# Minibinder mutations against a Rhodobacterales 5'-nucleotidase

The target is a 5'-nucleotidase from Rhodobacterales, or possibly one domain of it. The binder is a 63-residue minibinder.

Target sequence: MTLQAVMLDLDGTLADPSEGWFAALTLALKSQNVEVPPRAELGWTIGPPIWEVFEVLLGEGADIGEAVTDFYAAYMVGGVEDAELHDDAGEIIEAFRDLEAAVYITSVLPTPVAERQAEALGLDVHVDRIFGSEISGENADKTALFAHVLSETGHDPARCIVIADRRHDMDGARNNDIPTIGALWGFADEEELHMAEADGLAGSPEDVIEIAADLMGIDL

Starting binder: MSESELEFVKRALIIQLQSYGYSEEEAKEIVEEIVEENEEYVEQGDAGEFLLYQVDEIDKEYR

Modelled complex:
């Protein structure tokens, strides 16, 4: 059995975007005259579709579409520069390339924003393709995004693996019949990933590779 | 590019200019000139490519 592709979530899984993410979120909330929650309460905002984040954070008088636009814009032109690559991101990518799998980044961020962030982190030259959403909002949720990836690549979903750190990633993959590994080092607490029914839970990059091999029937 | 894509591009460039100290009104004027100077690309081109190019040009010229 072979692994055709791995789909790696960017924010929370390969990188910690927190500094620029919270700055962009702050700008968007202030533009809507909404009080900014303390930073300690904002970790959950990294990973879910941004529209859903603003549905929670904004009141009924606010313009969610405008807030989403302001967030993406602020993140694109400034916030991406503050993202920090996880030390182990390169190890994960190299290991899957050693298994001869295609390596993709999959992000709910608009493609040009995701590409800019990957470039700032030095990741763009190590992956085969970066898949993000449309600026218009199309593919801004992981169900639609993963369907788009499968359509574009022609891979067998049973021969792919999604690796990510949030429930929305797990749900999106399951809706497309793609096996999942939940990354415990990201922004979800363990209960979130457990309840999302990931096919495996990884505490470290070494766990990721072992679980992936088990799911695909590959001897390491 | 679509109208929504153009509005996203404009908004991003305005925010970039404001981070360099320009007022919102000054930033809007600069961005409108950029759009006017690039009408053909704005109408027919890719929003992401245009945005990335203009972010770099603004960084060089206005920082």
């Amino acid at each position: 059995m072979t692994l055709q592709a791995v789909m790696l979530d960017l924010d929370g899984t390969l990188a910690d975007p927190s500094e620029g993410w919270f700055a962009a979120l702050t700008l968007a909330l202030k533009s809507q005259n909404v009080e900014v929650p303390p930073r300690a309460e904002l970790g959950w905002t990294i990973g879910p579709p941004i529209w859903e984040v603003f549905e929670v954070l904004l009141g009924e008088g606010a313009d969610i579409g405008e807030a989403v636009t302001d967030f993406y814009a602020a993140y694109m032109v400034g916030g991406v520069e503050d993202a920090e690559l996880h030390d182990d991101a390169g190890e994960i990518i190299e290991a899957f390339r050693d298994l001869e799998a295609a390596v993709y980044i999959t992000s709910v961020l608009p493609t040009p924003v995701a590409e800019r962030q990957a470039e700032a982190l030095g990741l763009d030259v190590h992956v085969d393709r970066i898949f993000g959403s449309e600026i218009s909002g199309e593919n801004a949720d992981k169900t639609a995004l993963f369907a788009h990836v499968l359509s574009e690549t022609g891979h067998d979903p049973a021969r792919c693996i999604v690796i990510a750190d949030r429930r929305h990633d797990m749900d999106g993959a399951r809706n497309n019949d793609i096996p999942t590994i939940g990354a415990l080092w990201g922004f979800a607490d363990e209960e979130e990933l457990h309840m999302a029914e990931a096919d495996g839970l990884a505490g470290s990059p070494e766990d990721v590779i072992e679980i992936a091999a088990d799911l695909m029937g590959i001897d390491l | 590019m679509s109208e929504s894509e153009l509005e996203f591009v404009k908004r991003a460039l305005i925010i970039q200019l404001q981070s360099y100290g320009y007022s919102e009104e000054e930033a809007k004027e600069i961005v409108e000139e950029i759009v006017e100077e690039n009408e053909e690309y704005v109408e027919q081109g890719d929003a992401g490519e245009f945005l990335l190019y203009q972010v770099d040009e603004i960084d060089k010229e206005y920082r």

The site is mostly helical. It includes the target's Leu27, a stretch from Glu66 to Val77, a segment from Pro112 to Arg116, and a loop from Glu134 to Ser136. The binder meets it with its first and third helices.

All structures and changes in binding here come from computation, not measurement. Each candidate is one mutation of the reference, meaning the best design so far, and is compared with it.

## Phe8His

Phe8His — predicted call: far worse. The binder's Phe8, on its first helix, packs against the target's Tyr72, Ala73 and Ile135. With histidine, no reliable bound arrangement emerges. A smaller, polar ring is probably a poor partner for this hydrophobic patch, so Phe8 stays.

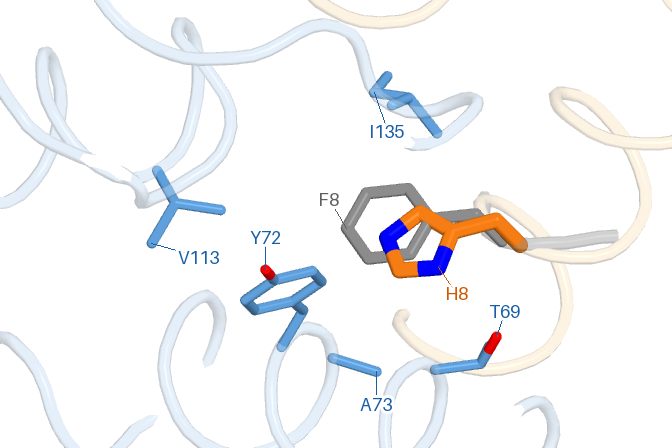
Phe8His laid onto the reference pose near the target's Tyr72, Ala73 and Ile135, with the old side chain gray, the new one orange and target residues blue. These views use one predicted model apiece and draw its polar contacts as dashes; some don't hold up in repeat predictions, and the text doesn't count them.

## Ala12Met

The Ala12Met variant is predicted to bind less tightly than the reference. The binder's Ala12, also on the first helix, rests on the target's Ala73. Methionine reaches the target's Met76 as well, and the binder's Leu51 and Leu52 pick up the target's Pro112. However, the binder's Phe8 and Arg11 lose the target's Ala73, and its Ile15 loses the target's Leu27. The extra bulk seems to unseat its neighbors, and the mutation is dropped.

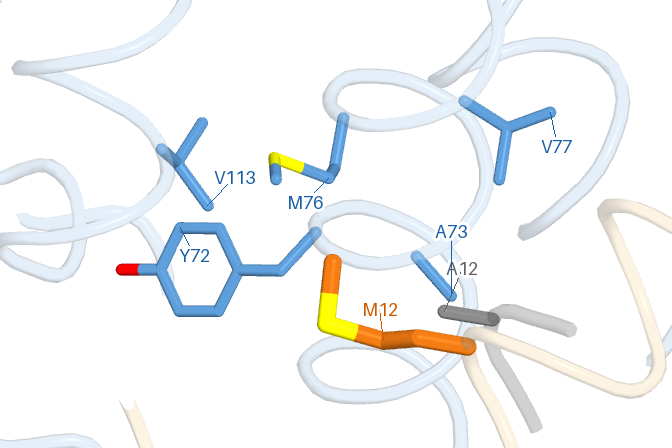
Ala12Met beside the target's Ala73, Met76 and Val77.

## Asp56His

For Asp56His, we'd expect weaker binding than the reference's. Asp56, on the binder's third helix, has no stable contact with the target. Histidine only grazes the target's Glu119, while the binder's Arg11 comes off the target's Ala73. These small changes leave the cause unclear. Asp56 is retained.

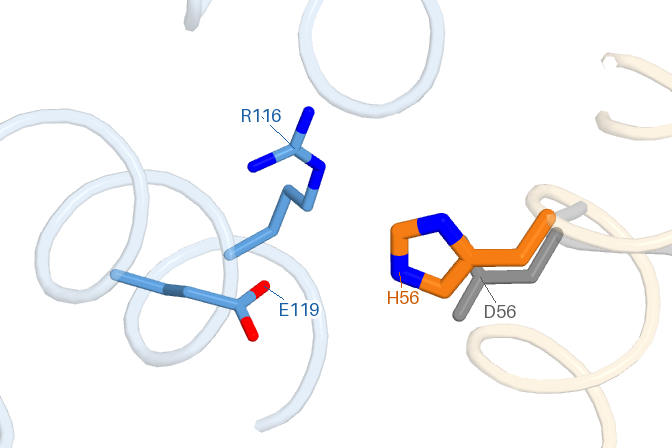
Asp56His with the target's Arg116 and Glu119.

## Phe8Gln

For Phe8Gln, the predicted call is far worse. The ring that covers the target's Tyr72, Ala73 and Ile135 gives way to a flexible amide, and the binder has no dependable placement. As with histidine, burying a polar group here is likely costly. The reference is unchanged.

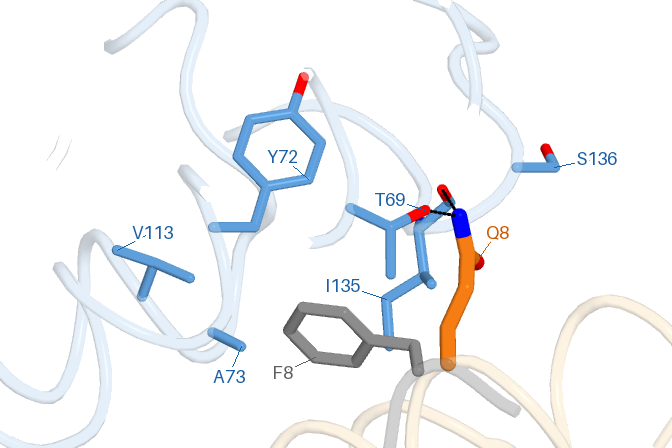
Phe8Gln near the target's Tyr72, Ala73 and Ile135.

## Phe8Leu

The Phe8Leu variant is modelled to bind about as tightly as the reference. Leucine keeps the contacts with the target's Tyr72, Ala73 and Ile135. It also adds the target's Met76, which the binder's Leu52 gives up. Aromaticity appears dispensable if a branched hydrocarbon fills the space. With no gain, the reference keeps Phe8.

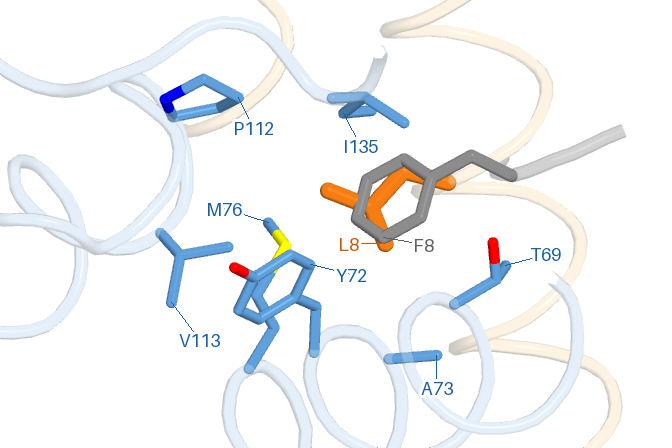
Phe8Leu among the target's Tyr72, Ala73, Met76 and Ile135.

## Phe8Tyr

With Phe8Tyr, we'd expect much weaker binding than the reference's. Tyrosine still lies against the target's Tyr72 and Ile135 but loses Ala73. The binder's Glu5 is no longer close to the target's Glu134, yet easing that like-charge pairing does not compensate. The added hydroxyl may be too polar or too bulky for the patch, and tyrosine is not kept.

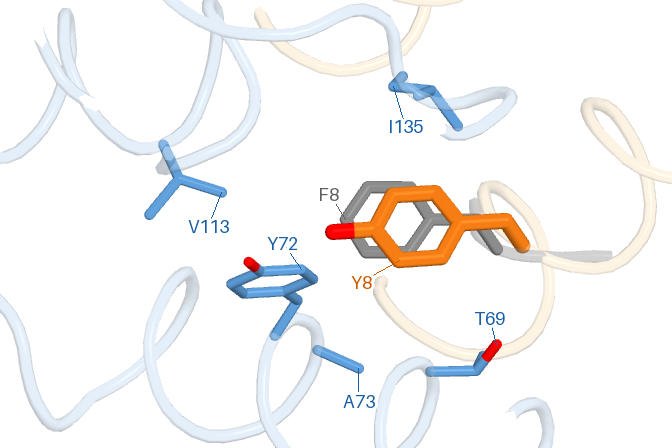
Phe8Tyr beside the target's Tyr72, Ala73 and Ile135.

## Gln16Val

Gln16Val — predicted call: better. Glutamine and valine both pack against the target's Val77 from this first-helix position. Valine offers a compact, wholly nonpolar surface, which plausibly suits that partner better than an amide does. The binder's Arg11 also trades packing on the target's Thr69 for packing on Asp70. This candidate becomes the reference.

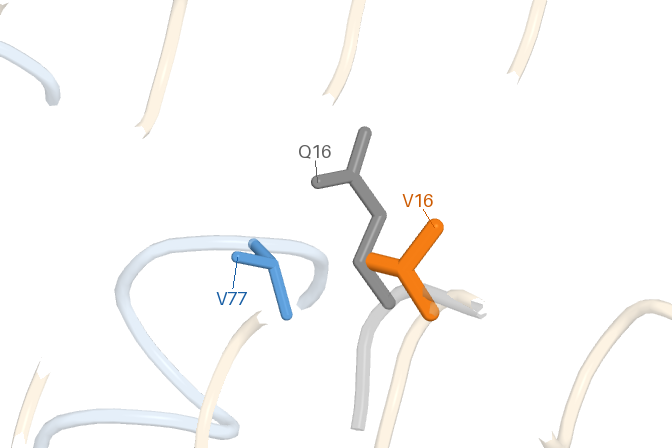
Gln16Val next to the target's Val77.

## Phe8Met

The Phe8Met variant is predicted to bind far less tightly than the reference. In the Val16 design, the binder's Phe8 touches the target's Met76 and Val113 as well as Tyr72, Ala73 and Ile135. Methionine yields no trustworthy complex. Since leucine was tolerated earlier, hydrophobicity alone seems insufficient, and a slender, flexible chain may lack the shape of a ring or branch. Phe8 stays.

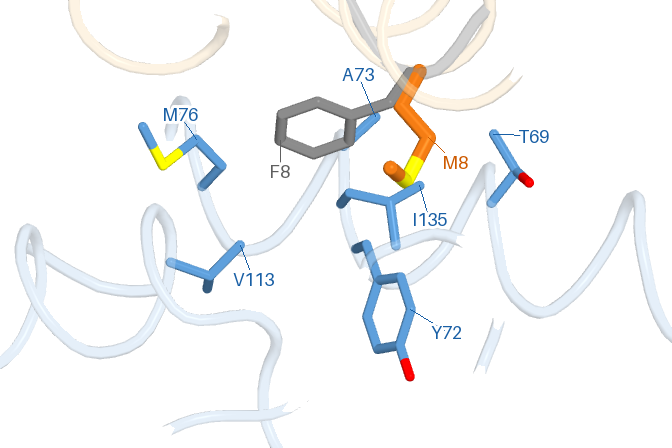
Phe8Met laid onto the reference pose near the target's Tyr72, Met76, Val113 and Ile135.

## Ala12Gly

For Ala12Gly, we'd expect stronger binding than the reference's. Alanine packs on the target's Ala73, whereas glycine only brushes Ala73 and Val77. The binder's Arg11 gains packing against the target's Glu66 and Thr69, while its Leu51 leaves the target's Met76. Glycine usually costs helix stability, but removing the methyl may let the two helices sit more comfortably together. The new reference carries Gly12 and Val16.

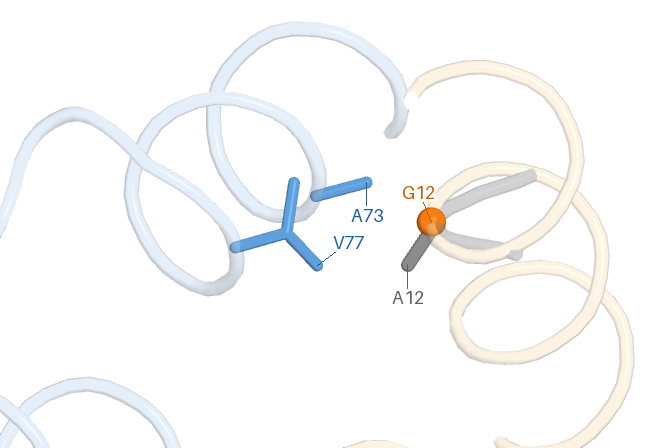
Ala12Gly opposite the target's Ala73 and Val77.

## Phe8Met, repeated

On this background, the predicted call for Phe8Met is again far worse. The binder's Phe8 still spans the target's Tyr72, Ala73, Met76, Val113 and Ile135, and methionine again leaves the placement uncertain. Extra room at position 12 apparently does not relax the demand for shape at position 8, so the reference stands.

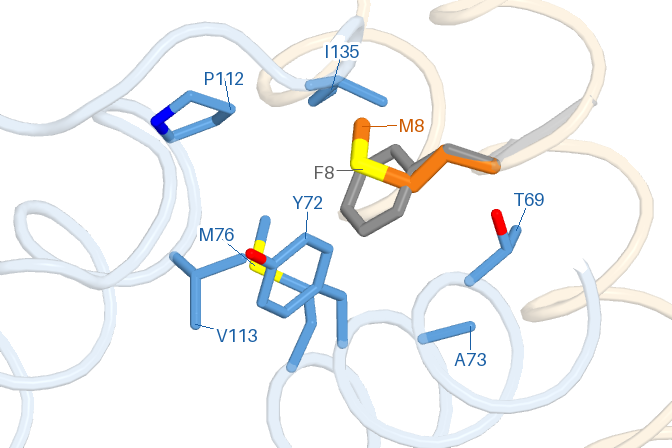
Phe8Met laid onto the reference pose among the target's Tyr72, Ala73, Met76, Val113 and Ile135.

## Ser19Asp

The Ser19Asp variant is computed to bind less tightly than the reference. Neither residue makes a lasting target contact from this spot on the binder's first helix, so contacts do not explain the result. Added negative charge could be unwelcome near an acidic target, but that is conjecture. Ser19 is retained.

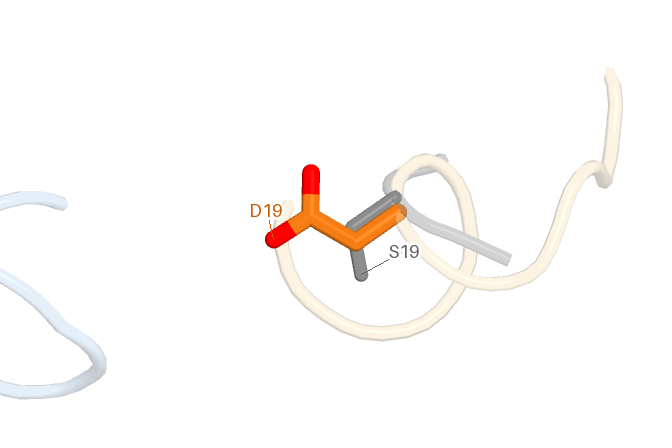
Ser19Asp, with no target residue close enough to draw.

## Ile15Trp

With Ile15Trp, we'd expect much weaker binding than the reference's. The binder's Ile15, on the first helix, nestles among the target's Leu27, Ala73, Ala74 and Val77. Tryptophan gives no convincing bound structure. Its broad indole probably cannot match a hollow that suits isoleucine, and it is not kept.

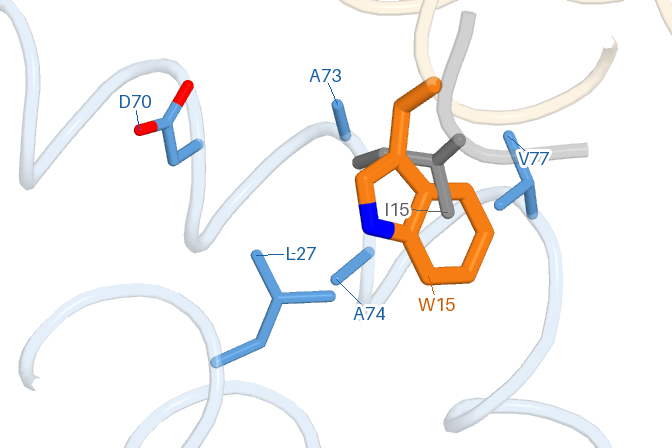
Ile15Trp near the target's Leu27, Ala73, Ala74 and Val77.

## Gly12Val

Gly12Val — predicted call: far worse. Valine turns glycine's light touch into packing against the target's Ala73, and the binder's Leu51 regains the target's Met76. Meanwhile the binder's Ser4, Phe8 and Arg11 lose packing on the target's Ser136, Val113 and Glu66, respectively. As with methionine, bulk here seems to act as a wedge, making local contact at the expense of the rest of the helix. Gly12 stays.

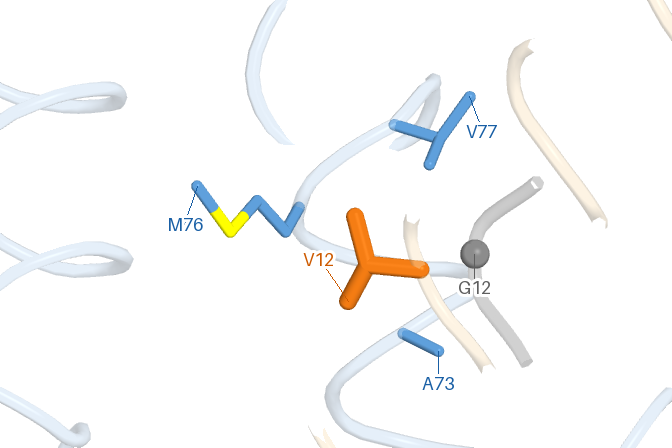
Gly12Val facing the target's Ala73, Met76 and Val77.

## Glu5Val

The Glu5Val variant is predicted to bind far less tightly than the reference. The binder's Glu5 packs on the target's Ile135 and sits near the like-charged Glu134. Valine removes that charge, yet no reliable complex results. It may be too short to replace the packing, or may destabilize the start of the first helix. Glu5 is retained.

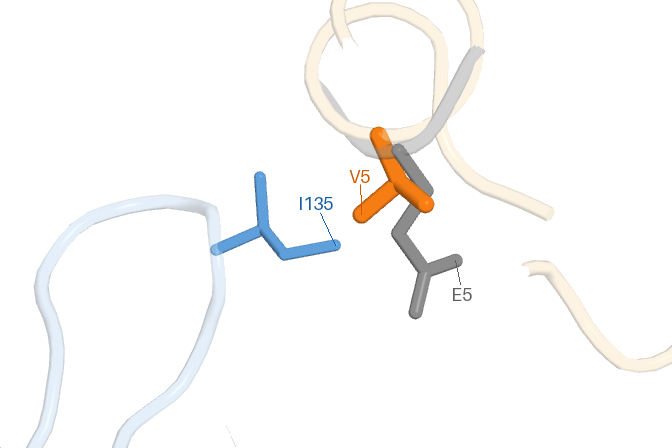
Glu5Val laid onto the reference pose beside the target's Ile135.

## Asp56Leu

For Asp56Leu, we'd expect much weaker binding than the reference's. The binder's Asp56 has no persistent target contact, but with leucine the binder finds no secure placement. Contacts offer no explanation. Since histidine also fared worse, the aspartate may support the binder's fold or contribute through longer-range electrostatics. It stays.

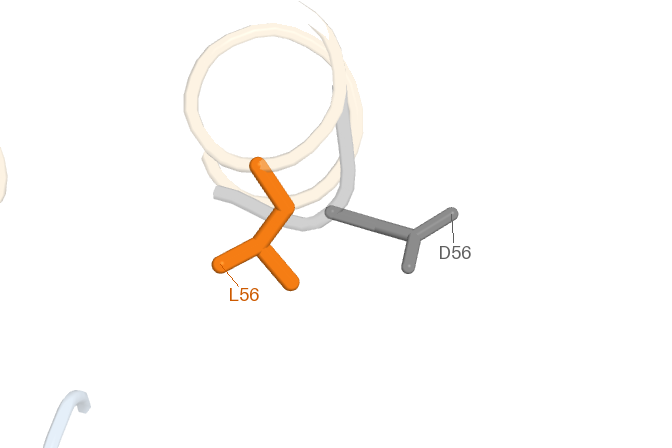
Asp56Leu laid onto the reference pose, with no target residue close enough to draw.

## Ile15Leu

For Ile15Leu, the predicted call is far worse. Leucine gives up isoleucine's contacts with the target's Leu27, Ala73, Ala74 and Val77, meeting Asp70 instead as the binder shifts. The binder's Ser4 and Glu5 come off the target's loop, and its Arg11 loses packing on the target's Glu66. The binder's Leu13 reaches the target's Val77, but its Asp46 and Glu49 end up near the target's like-charged Glu119 and Glu81, respectively.

Leucine and isoleucine are isomers, so the position of the branch appears to matter. The reference keeps Ile15.

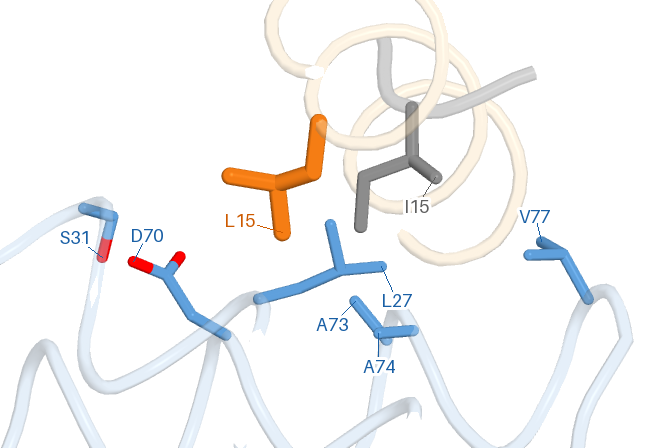
Ile15Leu with the target's Leu27, Asp70, Ala73, Ala74 and Val77.

## Ile15Tyr

The Ile15Tyr variant is modelled to bind far less tightly than the reference. Tyrosine keeps the target's Leu27 but loses Ala73, Ala74 and Val77. The binder shifts, and its Arg11 loses both packing and a salt bridge with the target's Glu66. This again suggests a hollow that favors isoleucine's particular shape, and tyrosine is dropped.

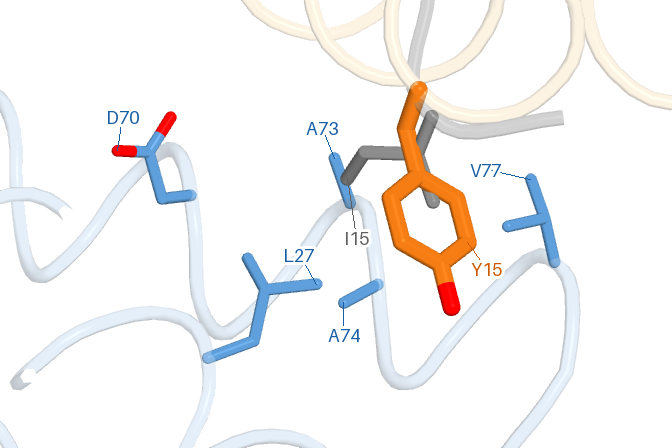
Ile15Tyr near the target's Leu27, Ala73, Ala74 and Val77.

## The final design

The best design carries Gln16Val and Ala12Gly. It is predicted to bind far better than the starting binder, and its interface is modelled with confidence.

Final binder: MSESELEFVKRGLIIVLQSYGYSEEEAKEIVEEIVEENEEYVEQGDAGEFLLYQVDEIDKEYR

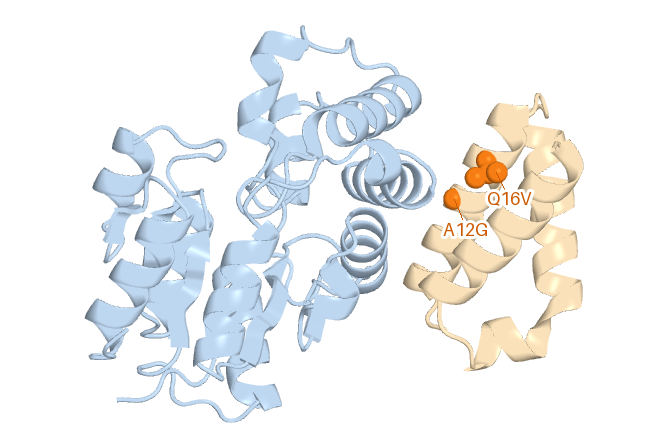
The whole final complex, with the target pale blue, the binder pale orange and the side chains that differ from the start as orange spheres.

## What this target wants from a binder

The predictions favor a helix lying close against the target around Ala73, held by two well-shaped hydrophobic side chains. Binder position 8 needs phenylalanine, or leucine as tested on the starting design, for the patch around the target's Tyr72 and Ile135. Binder position 15 needs isoleucine for the target's Leu27, Ala73, Ala74 and Val77. Between them, position 12 does best as glycine, and position 16 favors valine over glutamine against the target's Val77.

In the final model, the binder's Arg11 forms salt bridges with the target's Glu66 and Asp70, plus a hydrogen bond to the Glu66 backbone. The binder's Ser4 and Glu5 rest on the target's loop at Ile135. From the third helix, Leu51 meets the target's Val77, and Leu52 meets its Met76 and Arg116. Of these supporting residues only Glu5 is tested, and it does far better than valine despite the neighboring like charge.

The predictions disfavor polar groups or methionine at binder position 8, bulk at 12, and leucine or large aromatics at 15. They also favor keeping the binder's Ser19 and Asp56, even though neither makes steady contact with the target.